# Antibody Fv variants against an archaeal L-threonylcarbamoyladenylate synthase

The target was L-threonylcarbamoyladenylate synthase from Archaea.

Target sequence: MNGLPASAKGGAVFVYPTDTIYGLGCNASSEAAVKKIRRLKKRDKKPFSVIAPGKAWITKNCVVSKRAAAFIKNKLPGPYTVILPLKNKRCVAPSVTNGLETLGVRMPKHWFASVVAEAGVPFVTTSVNLSGGKPMTSLKDAERKVIEAADIVVYEGIKRGKPSKKIFFC

Starting Fv, with heavy (HC) and light (LC) chains each numbered sequentially: VH: QVQLVQSGAEVKKPGSSVKVSCKASGYILSMYFTHWVRQAPGQGLEWMGIIDAAWDATYYNQRFKGRVTITADESTSTAYMELSSLRSEDTAVYYCARSSLSIGGLDYWGQGTLVTVSS VL: DIVMTQTPLSLSVTPGQPASISCRSSQSLLDTDGYTYLHWYLQKPGQSPQLLIYKVSNRASGVPDRFSGSGSGTDFTLKISRVEAEDVGVYYCMQSATQPYTFGQGTKLEIK

Predicted structure:
């Protein structure tokens, strides 16, 4: 039995693979876990994106225009971050958005998305490396302090993808 | 209290670029959207594009395809619009303006920046 | 692109009389959140535009109650119940339902 969904739901901090590059994440509903990631990212004040546990979560918690709905239907899962107006500000912990009215949402085309779906929670996705650094593509180019502080490191070899494309639907 | 203050008028030659600044005060730039709108002499308003500074996410009117770049610097509370490959038809007053999801409209505007393109 | 068409393009009104400006969009401005994204602006001579009405019928802060907006779908109206000298300028409608956002061509209001 794979214990990753239980650990994700419980607020463990992960370094994990995606369809593009490696991410740093945790249960986005856990303020304690999100604050742990905020401390690891230090001066980076940018909002965090989340992996949605499913498309229904997106339509429940975000405003989805006709154009956004078409994109979500046809392009997710995929290498995109969709920026949407929030309908329900409480769908994530306060430190995810820091009071913003918008949320970046992903559904990676990768098996880790199934871990998030089974956990049934939104899942923080941000870069492993600090702001201004290159993406983590292997353990060799990963920020060592982040790797050491993570509760779980899921490594599946070199990831040479580009960071996800941001698609603005506000 | 909310205020948008733009950089001063500019005179440019065809083929050059212009970068107009828009300094926001009385609110946090990343909590709102910033738009750029222009108005040629004696003409109506033309929407150029929008930035969500929190995400560094932009959308541009395709009529300016490849010539307009909108950026924001949260540390100085300033948005920028750069228009490249200037033509005489780009002579206009350029406005920055703010919006929010709750209002939807452009509730505060900068004073405008006249850009004159002449040889 | 959504085309916004204003009528009339100019209006000359005796002070104290009502005025009405029409705005039509080429597509519905109703979004999936149940709101209609149609806004009205006034640009007084020599000034930046200012927001008068947002989302069809909501007056912006400080806008006198002689200004009102109405309409739905593709047809919208701005009304001034009694025109005053300070109301002179160019009125624009704007949609923010679908990018790129677009303005009407403007209606110039003058005092007769």
């Amino acid at each position: 039995m794979n214990g990753l969904p239980a650990s994700a739901k419980g607020g463990a901090v992960f370094v994990y693979p995606t369809d593009t590059i490696y991410g740093l994440g945790c249960n986005a509903s856990s303020e304690a876990a999100v604050k742990k990631i905020r401390r690891l990212k230090k001066r980076d004040k940018k909002p965090f994106s989340v992996i949605a546990p499913g498309k229904a979560w997106i339509t429940k918690n975000c405003v989805v225009s006709k154009r956004a709905a078409a994109f979500i239907k046809n392009k997710l899962p995929g290498p995109y971050t969709v920026i949407l107006p929030l309908k329900n500000k409480r769908c994530v912990a306060p430190s995810v958005t820091n009071g913003l009215e918008t949320l970046g949402v992903r559904m990676p085309k990768h098996w880790f998305a199934s871990v998030v779906a089974e956990a049934g929670v939104p899942f923080v996705t941000t870069s492993v490396n600090l702001s201004g650094g290159k993406p983590m593509t292997s353990l060799k180019d990963a920020e060592r302090k982040v790797i050491e502080a993570a509760d779980i490191v899921v490594y599946e070899g070199i990831k040479r993808g580009k960071p996800s494309k941001k698609i603005f639907f506000c | 209290q909310v205020q948008l203050v733009q950089s001063g008028a500019e005179v440019k030659k065809p083929g050059s670029s212009v970068k107009v600044s828009c300094k926001a005060s009385g609110y946090i730039l990343s909590m709102y959207f910033t738009h750029w709108v222009r108005q040629a002499p004696g003409q109506g308003l033309e929407w150029m594009g929008i930035i969500d500074a929190a995400w560094d996410a932009t959308y541009y009117n395709q009529r300016f395809k490849g010539r307009v770049t909108i950026t924001a610097d949260e540390s100085t509370s300033t948005a920028y619009m750069e228009l490249s490959s200037l033509r005489s038809e780009d002579t206009a007053v350029y406005y920055c303006a703010r919006s929010s999801l709750s209002i939807g409209g452009l509730d505060y505007w900068g004073q405008g920046t006249l850009v004159t393109v002449s040889s | 692109d959504i085309v916004m068409t204003q009528t009339p393009l100019s209006l000359s009104v005796t002070p104290g009389q009502p005025a009405s400006i029409s705005c039509r969009s080429s597509q519905s401005l109703l979004d999936t959140d149940g709101y209609t994204y149609l806004h009205w602006y006034l640009q007084k001579p020599g000034q930046s535009p200012q927001l008068l009405i947002y989302k069809v019928s909501n007056r912006a802060s400080g806008v006198p109650d002689r200004f009102s907006g109405s309409g739905s779908g593709t047809d919208f109206t701005l009304k001034i119940s009694r025109v005053e000298a300070e109301d002179v300028g160019v009125y624009y409608c704007m949609q923010s339902a679908t990018q790129p956002y677009t303005f009407g061509q403007g209606t110039k209001l003058e005092i007769k």

All structures and binding outcomes described here were computed predictions, and none was measured experimentally.

## HC W55Y

The CDR-H2 edit HC W55Y left the ranking essentially unchanged. HC Trp55 had lain against target Pro47, Phe48, Ser49, Ile83 and the Thr102–Gly104 strand, with a hydrogen bond to Thr102. Tyrosine no longer reached target Phe48 or Ser49, but kept the other packing and bonded to the backbone of Thr102 and Gly104. A smaller aromatic ring with a hydrogen-bond donor apparently sufficed. The starting design remained the template, the best design so far and the basis for the next variant.

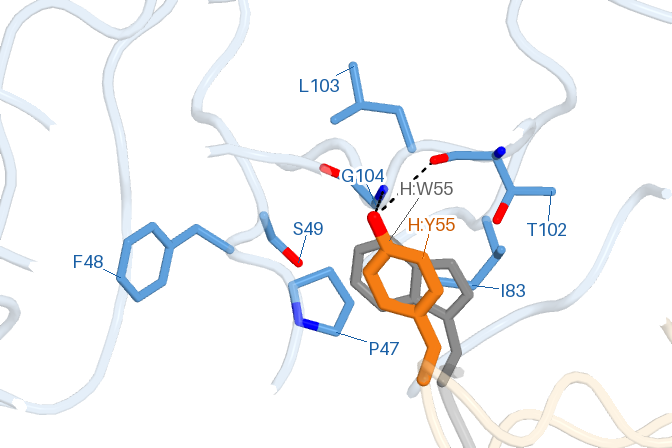
HC W55Y, with the old side chain in gray, the new one in orange, and target Pro47–Ser49, Ile83 and Thr102–Gly104 in blue. These views use one predicted model apiece and draw its polar contacts as dashes; the text goes by what most predictions agree on, which may be fewer bonds.

## LC D31L

With LC D31L in CDR-L1, the Fv was predicted to bind far better, and this variant became the template. The aspartate had only grazed target Ser65, whereas leucine settled against both Val63 and Ser65. A nonpolar side chain probably suited the valine better than a carboxylate, which is costly to strip of water. Nearby, LC Thr32 gained a backbone hydrogen bond to target Lys87, and LC Asp33 came to rest against the same lysine. HC Ser102 also gained a backbone bond to target Glu101, while HC Trp55 lost touch with target Phe48.

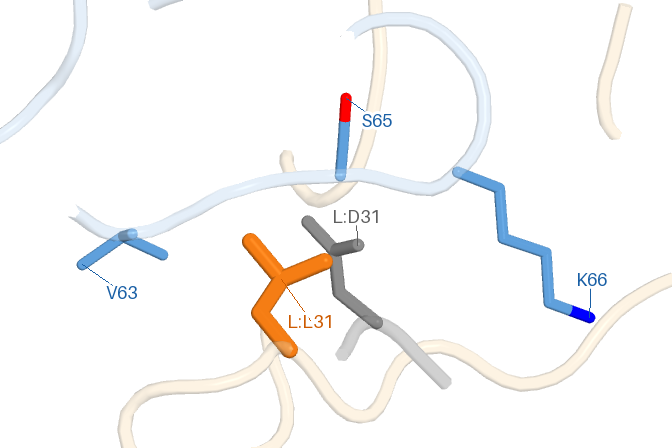
LC D31L beside target Val63, Ser65 and Lys66.

## HC Y59G + LC T98N

The variant HC Y59G + LC T98N ranked level with the template and was not carried forward. In CDR-H2, glycine removed the ring that had leaned on target Arg67. In CDR-L3, asparagine turned a marginal contact into hydrogen bonds with target Ser65 and the Arg67 backbone. Bonds from HC Ser102 to target Glu101 and from LC Gln99 to target Arg67 disappeared. Gains and losses may have cancelled, although neither edit was tested alone.

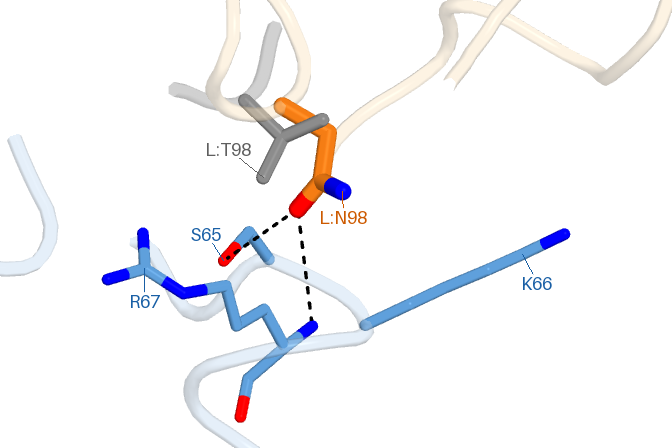
LC T98N with target Ser65, Lys66 and Arg67.

## HC A57V + LC D33W

Combining HC A57V + LC D33W lowered the ranking, so the template stood. Valine in CDR-H2 kept the alanine's contact with target Phe168 and added Ile83 and Lys166. Tryptophan in CDR-L1 retained target Val63 but lost Lys87. Its neighbors suffered too: LC Leu31 left target Val63 and Ser65, and LC Thr32 lost its bond to the target Val64 backbone. The bulky indole may have unseated CDR-L1, though a cost from the valine could not be excluded.

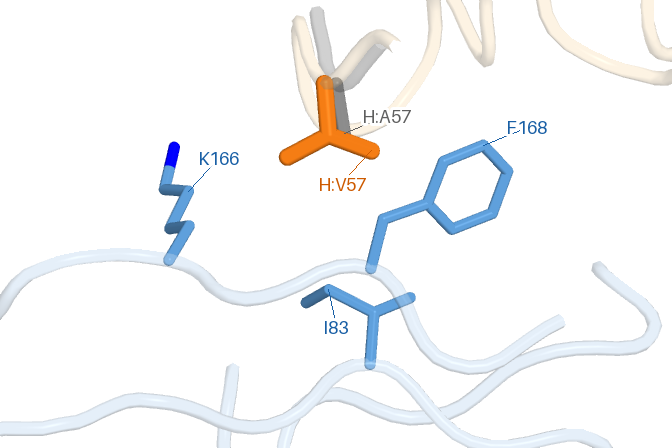
HC A57V near target Ile83, Lys166 and Phe168.

## HC W55V + HC S102M

Predicted binding was far worse for HC W55V + HC S102M, and both edits were dropped. In the template, HC Trp55 had contacted target Pro47, Ile83, Leu103 and Gly104 and bonded to Thr102 and Lys166, while HC Ser102 in CDR-H3 had made a backbone bond to target Glu101. The variant could not be placed reliably on the target, so its contacts were unknown. Loss of the large aromatic ring was a plausible cause, but its effect was inseparable from that of the methionine.

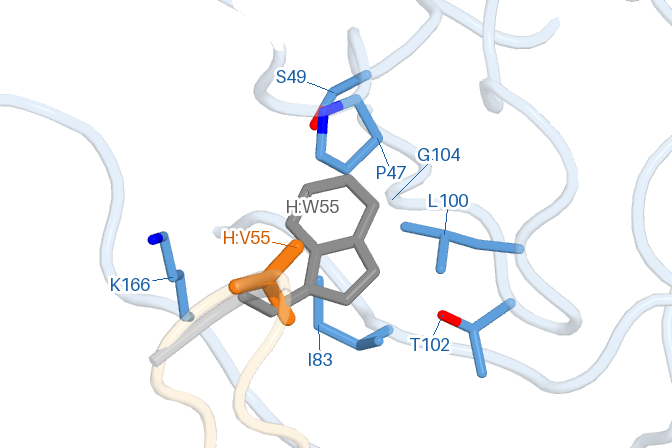
HC W55V among target residues including Pro47, Ile83, Thr102, Gly104 and Lys166.

## HC D52W + HC Y59L

The CDR-H2 pair HC D52W + HC Y59L ranked far lower than the template and was set aside. HC Asp52 had rested against target Phe168, and tryptophan extended to Leu100 and Thr102 as well. HC Leu59 met target Phe168, whereas the tyrosine had met Arg67. Although LC Gln99 gained a backbone bond to target Arg67, HC Met31, HC Phe33 and LC Asp33 parted from target Gly99, Thr102 and Lys87, respectively. The large ring may have won its contacts by displacing CDR-H1.

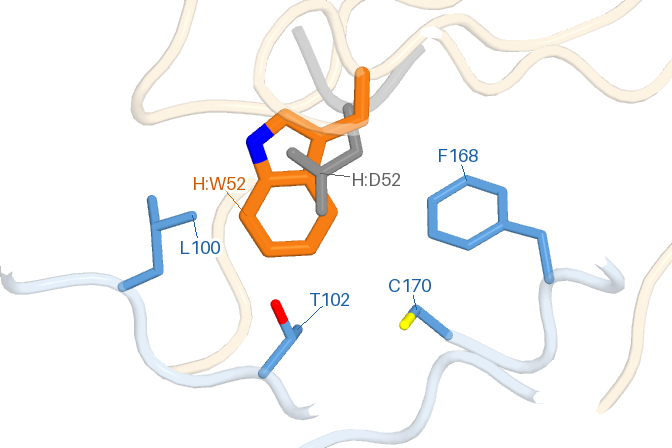
HC D52W with target Leu100, Thr102, Phe168 and Cys170.

## HC D52Y + LC T98R

HC D52Y + LC T98R was predicted to bind far worse, leaving the template in place. Tyrosine exchanged target Phe168 for Ile83, Leu100 and Thr102, hydrogen bonding to the last. HC Met31 and HC Phe33 again lost target Gly99 and Thr102, which suggested the same crowding as with tryptophan, and HC Leu101 lost its backbone bond to target Glu101. In CDR-L3, LC Gln99 gained contact with target Phe168, but the new LC Arg98 set a positive charge against target Arg67. Crowding and repulsion could both have contributed.

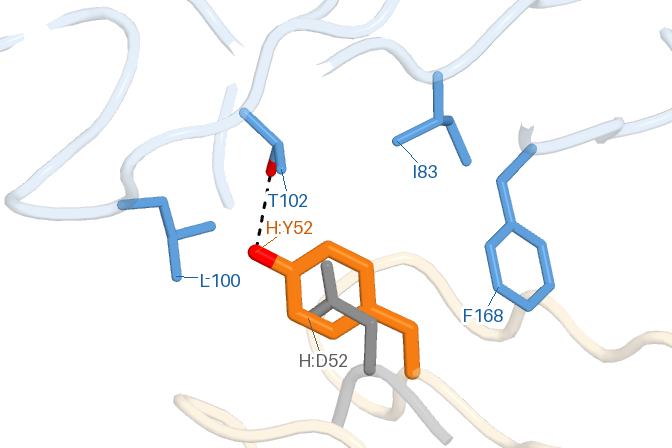
HC D52Y with target Ile83, Leu100, Thr102 and Phe168.

## LC L31I

The single edit LC L31I ranked lower, and leucine was retained. Where leucine had fitted against target Val63 and Ser65, isoleucine only brushed Val63. The two side chains share the same size and nonpolar character, so shape probably mattered: branching closer to the backbone seemed to leave isoleucine poorly placed for this surface.

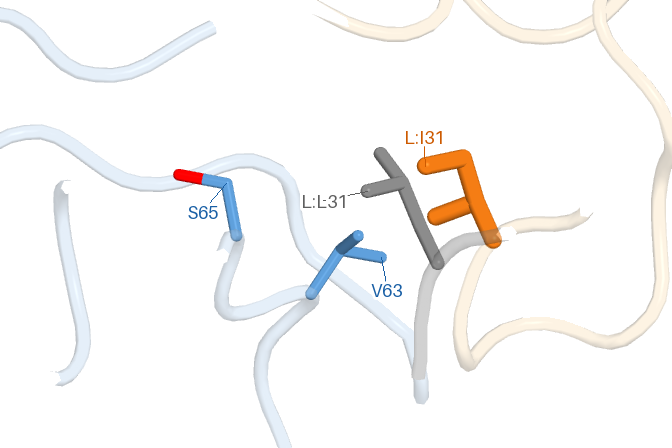
LC L31I beside target Val63 and Ser65.

## HC L101V + LC T98D

HC L101V + LC T98D ranked higher and became the new template. In CDR-H3, valine preserved the leucine's contacts with target Pro85 and Glu101, including the backbone bond, and the adjacent HC Ser102 gained a further hydrogen bond to Glu101. In CDR-L3, where threonine had made only glancing contact, aspartate bonded to target Ser65 and the Arg67 backbone and lay against that arginine. A negative charge plausibly suited the positive Lys66 and Arg67 of this target helix, but the gain could be assigned only to the pair.

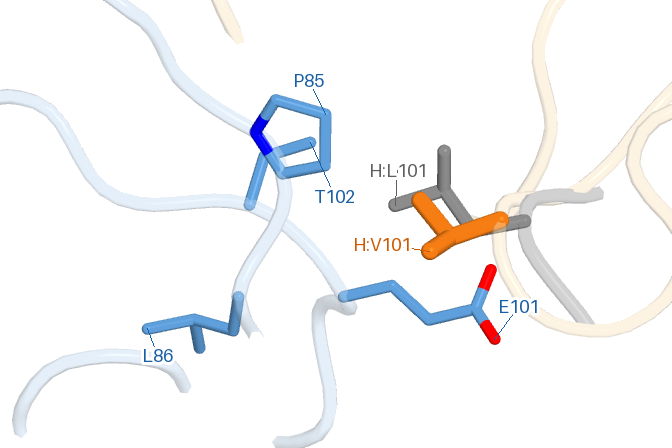
HC L101V with target Pro85, Leu86, Glu101 and Thr102.

## LC Q99W

Predicted binding worsened with LC Q99W in CDR-L3, and the edit was not kept. Glutamine had hydrogen bonded to the backbone of target Cys170. Tryptophan bonded to the Phe168 backbone instead and spread across target Arg67 and Phe168–Cys170. LC Tyr101 gained packing against target Cys170, but HC Phe33 lost it, and LC Asp98 lost both its bond to target Ser65 and its packing with Arg67. The larger footprint apparently did not repay the disturbance to its neighbors.

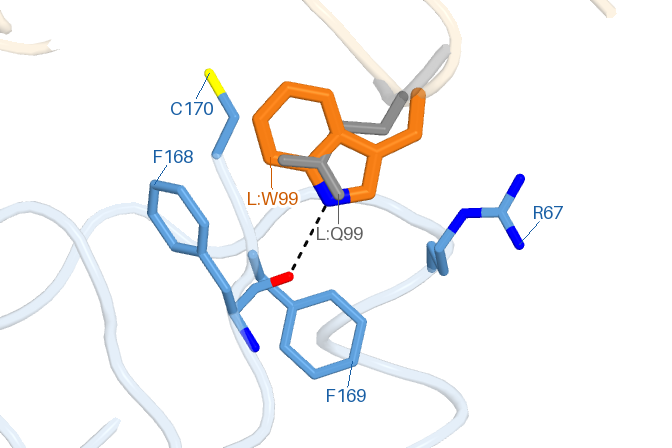
LC Q99W with target Arg67, Phe168, Phe169 and Cys170.

## LC T32I + LC Q99M

The pair LC T32I + LC Q99M ranked below the template and was discarded. LC Thr32 had bonded to target Val64 and Lys87, whereas isoleucine merely touched target Thr59. Methionine lay along target Phe169 and Cys170 without the glutamine's bond to the Cys170 backbone. HC Ser102 lost its bonds to target Glu101, and LC Leu31 left target Val63. New contacts from HC Ile50 to target Cys170 and from HC Asp52 to target Thr102 did not compensate. Each edit removed a side chain able to bond to exposed backbone, so either could have been costly.

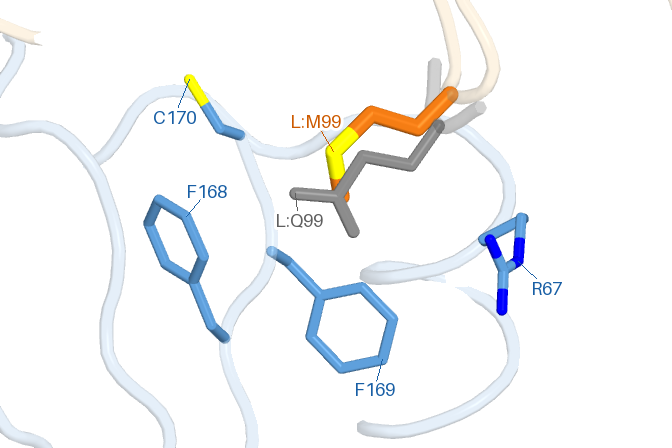
LC Q99M beside target Arg67 and Phe168–Cys170.

## HC I50F

With HC I50F in CDR-H2, the Fv was predicted to bind worse, so isoleucine stayed. Both side chains contacted target Phe168, but the variant lost the bond from LC Gln99 to the target Cys170 backbone. The larger ring found no new partner and may have shifted this end of the target away from CDR-L3.

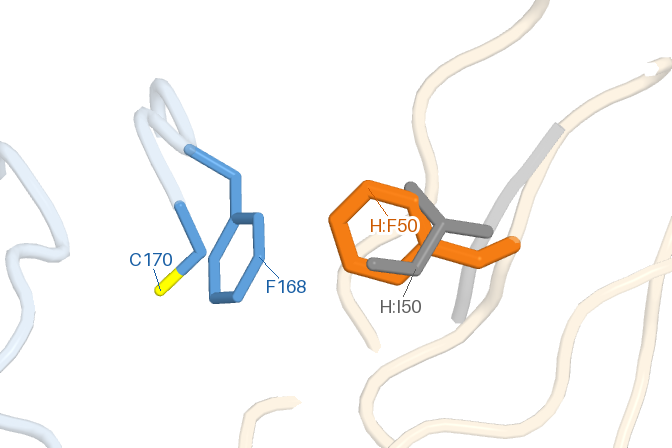
HC I50F near target Phe168 and Cys170.

## HC W55L + HC T58L

The ranking fell sharply with HC W55L + HC T58L, and the template was unchanged. HC Leu55 kept target Pro47, Ile83 and the backbone bond to Lys166, but lacked the tryptophan's contacts with Leu103 and Gly104 and its bond to Thr102. HC position 58 only skimmed target Phe168 before and after. The contacts therefore pointed to position 55, where leucine apparently could not engage the strand as tryptophan and tyrosine had, although that edit was not isolated.

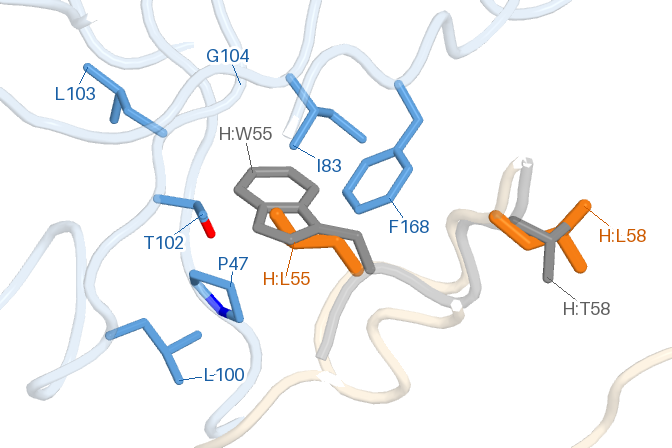
HC W55L + HC T58L with target Pro47, Ile83, Leu100, Thr102–Gly104 and Phe168.

## HC D52S

HC D52S was predicted to bind better and was adopted into the template. Serine sat against target Phe168 just as aspartate had, so the contacts did not explain the gain. A small, uncharged residue may have been easier to bury beside the aromatic ring, a reading consistent with the much lower rankings of the pairs carrying tryptophan or tyrosine here.

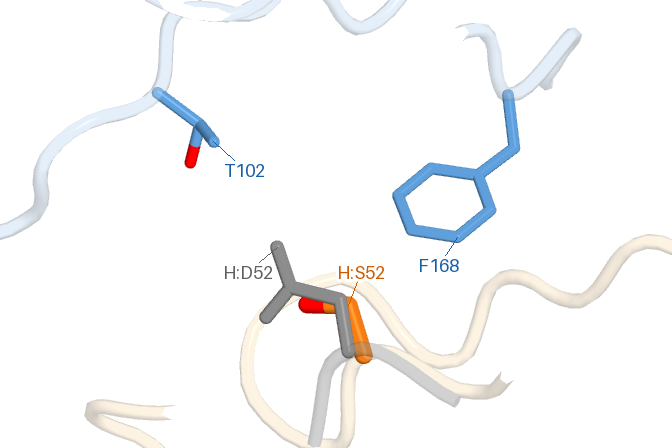
HC D52S with target Thr102 and Phe168.

## HC M31W + HC A57W

The variant HC M31W + HC A57W ranked far lower and was not retained. In CDR-H1, methionine had nestled against target Gly99 and Leu100, whereas tryptophan hardly reached Asn98 and Leu100. HC Trp57 added target Lys166 and Ile167 to the alanine's contact with Phe168, and gains elsewhere included a salt bridge from HC Asp56 to target Lys46. However, HC Phe33 lost target Thr102, HC Ile50 lost target Phe168, and LC Asp98 lost its bond to target Ser65. One or both indoles probably disturbed the wider fit.

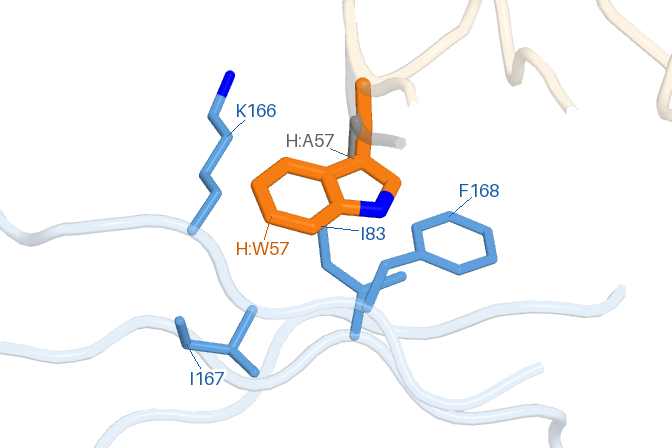
HC A57W beside target Ile83, Lys166, Ile167 and Phe168.

## LC Y101T

LC Y101T in CDR-L3 made no appreciable difference to predicted binding, and the template kept its tyrosine. That residue had bonded to the backbone of target Cys170, while threonine made no consistent contact with the target. This particular hydrogen bond therefore seemed to contribute little.

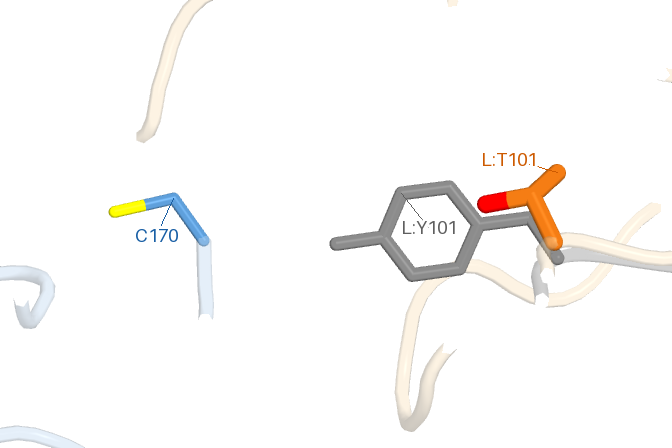
LC Y101T near target Cys170.

## The final design and what the predictions favored

The best design overall carried HC D52S + HC L101V + LC D31L + LC T98D. It ranked far higher than the start, and its interface was predicted with confidence.

Final sequence: VH: QVQLVQSGAEVKKPGSSVKVSCKASGYILSMYFTHWVRQAPGQGLEWMGIISAAWDATYYNQRFKGRVTITADESTSTAYMELSSLRSEDTAVYYCARSSVSIGGLDYWGQGTLVTVSS VL: DIVMTQTPLSLSVTPGQPASISCRSSQSLLLTDGYTYLHWYLQKPGQSPQLLIYKVSNRASGVPDRFSGSGSGTDFTLKISRVEAEDVGVYYCMQSADQPYTFGQGTKLEIK

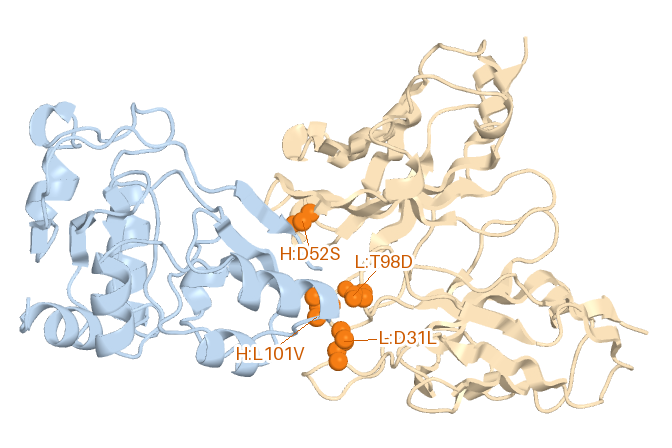
The whole final complex, with the target in pale blue, the Fv in pale orange and the side chains that differ from the start as orange spheres.

On the heavy chain, the predictions favored an aromatic hydrogen-bond donor at position 55, either tryptophan or tyrosine, against target Pro47, Ile83 and the Thr102–Gly104 strand. Around target Phe168 they favored modest side chains: isoleucine at HC 50, neutral serine at HC 52 and, on the evidence of paired edits only, alanine at HC 57. HC Met31 and Phe33 covered target Gly99, Leu100 and Thr102, while HC Val101 and Ser102 held target Glu101.

On the light chain, they favored leucine at position 31 against target Val63, over both aspartate and isoleucine. Polar side chains appeared to suit the exposed target backbone, with LC Thr32 at Val64, LC Gln99 at Cys170 and LC Asp98 at Arg67, although positions 32 and 98 were only ever edited in pairs. LC position 101 tolerated the loss of its ring.

The predictions disfavored variants with an aliphatic residue at HC 55, a positive charge beside target Arg67, or large rings at HC 31, 50, 52 and 57 or LC 33 and 99. Among these, only HC I50F and LC Q99W were tested singly. Larger side chains often gained contacts of their own while their neighbors lost theirs, and preserving that surrounding fit appeared to matter more.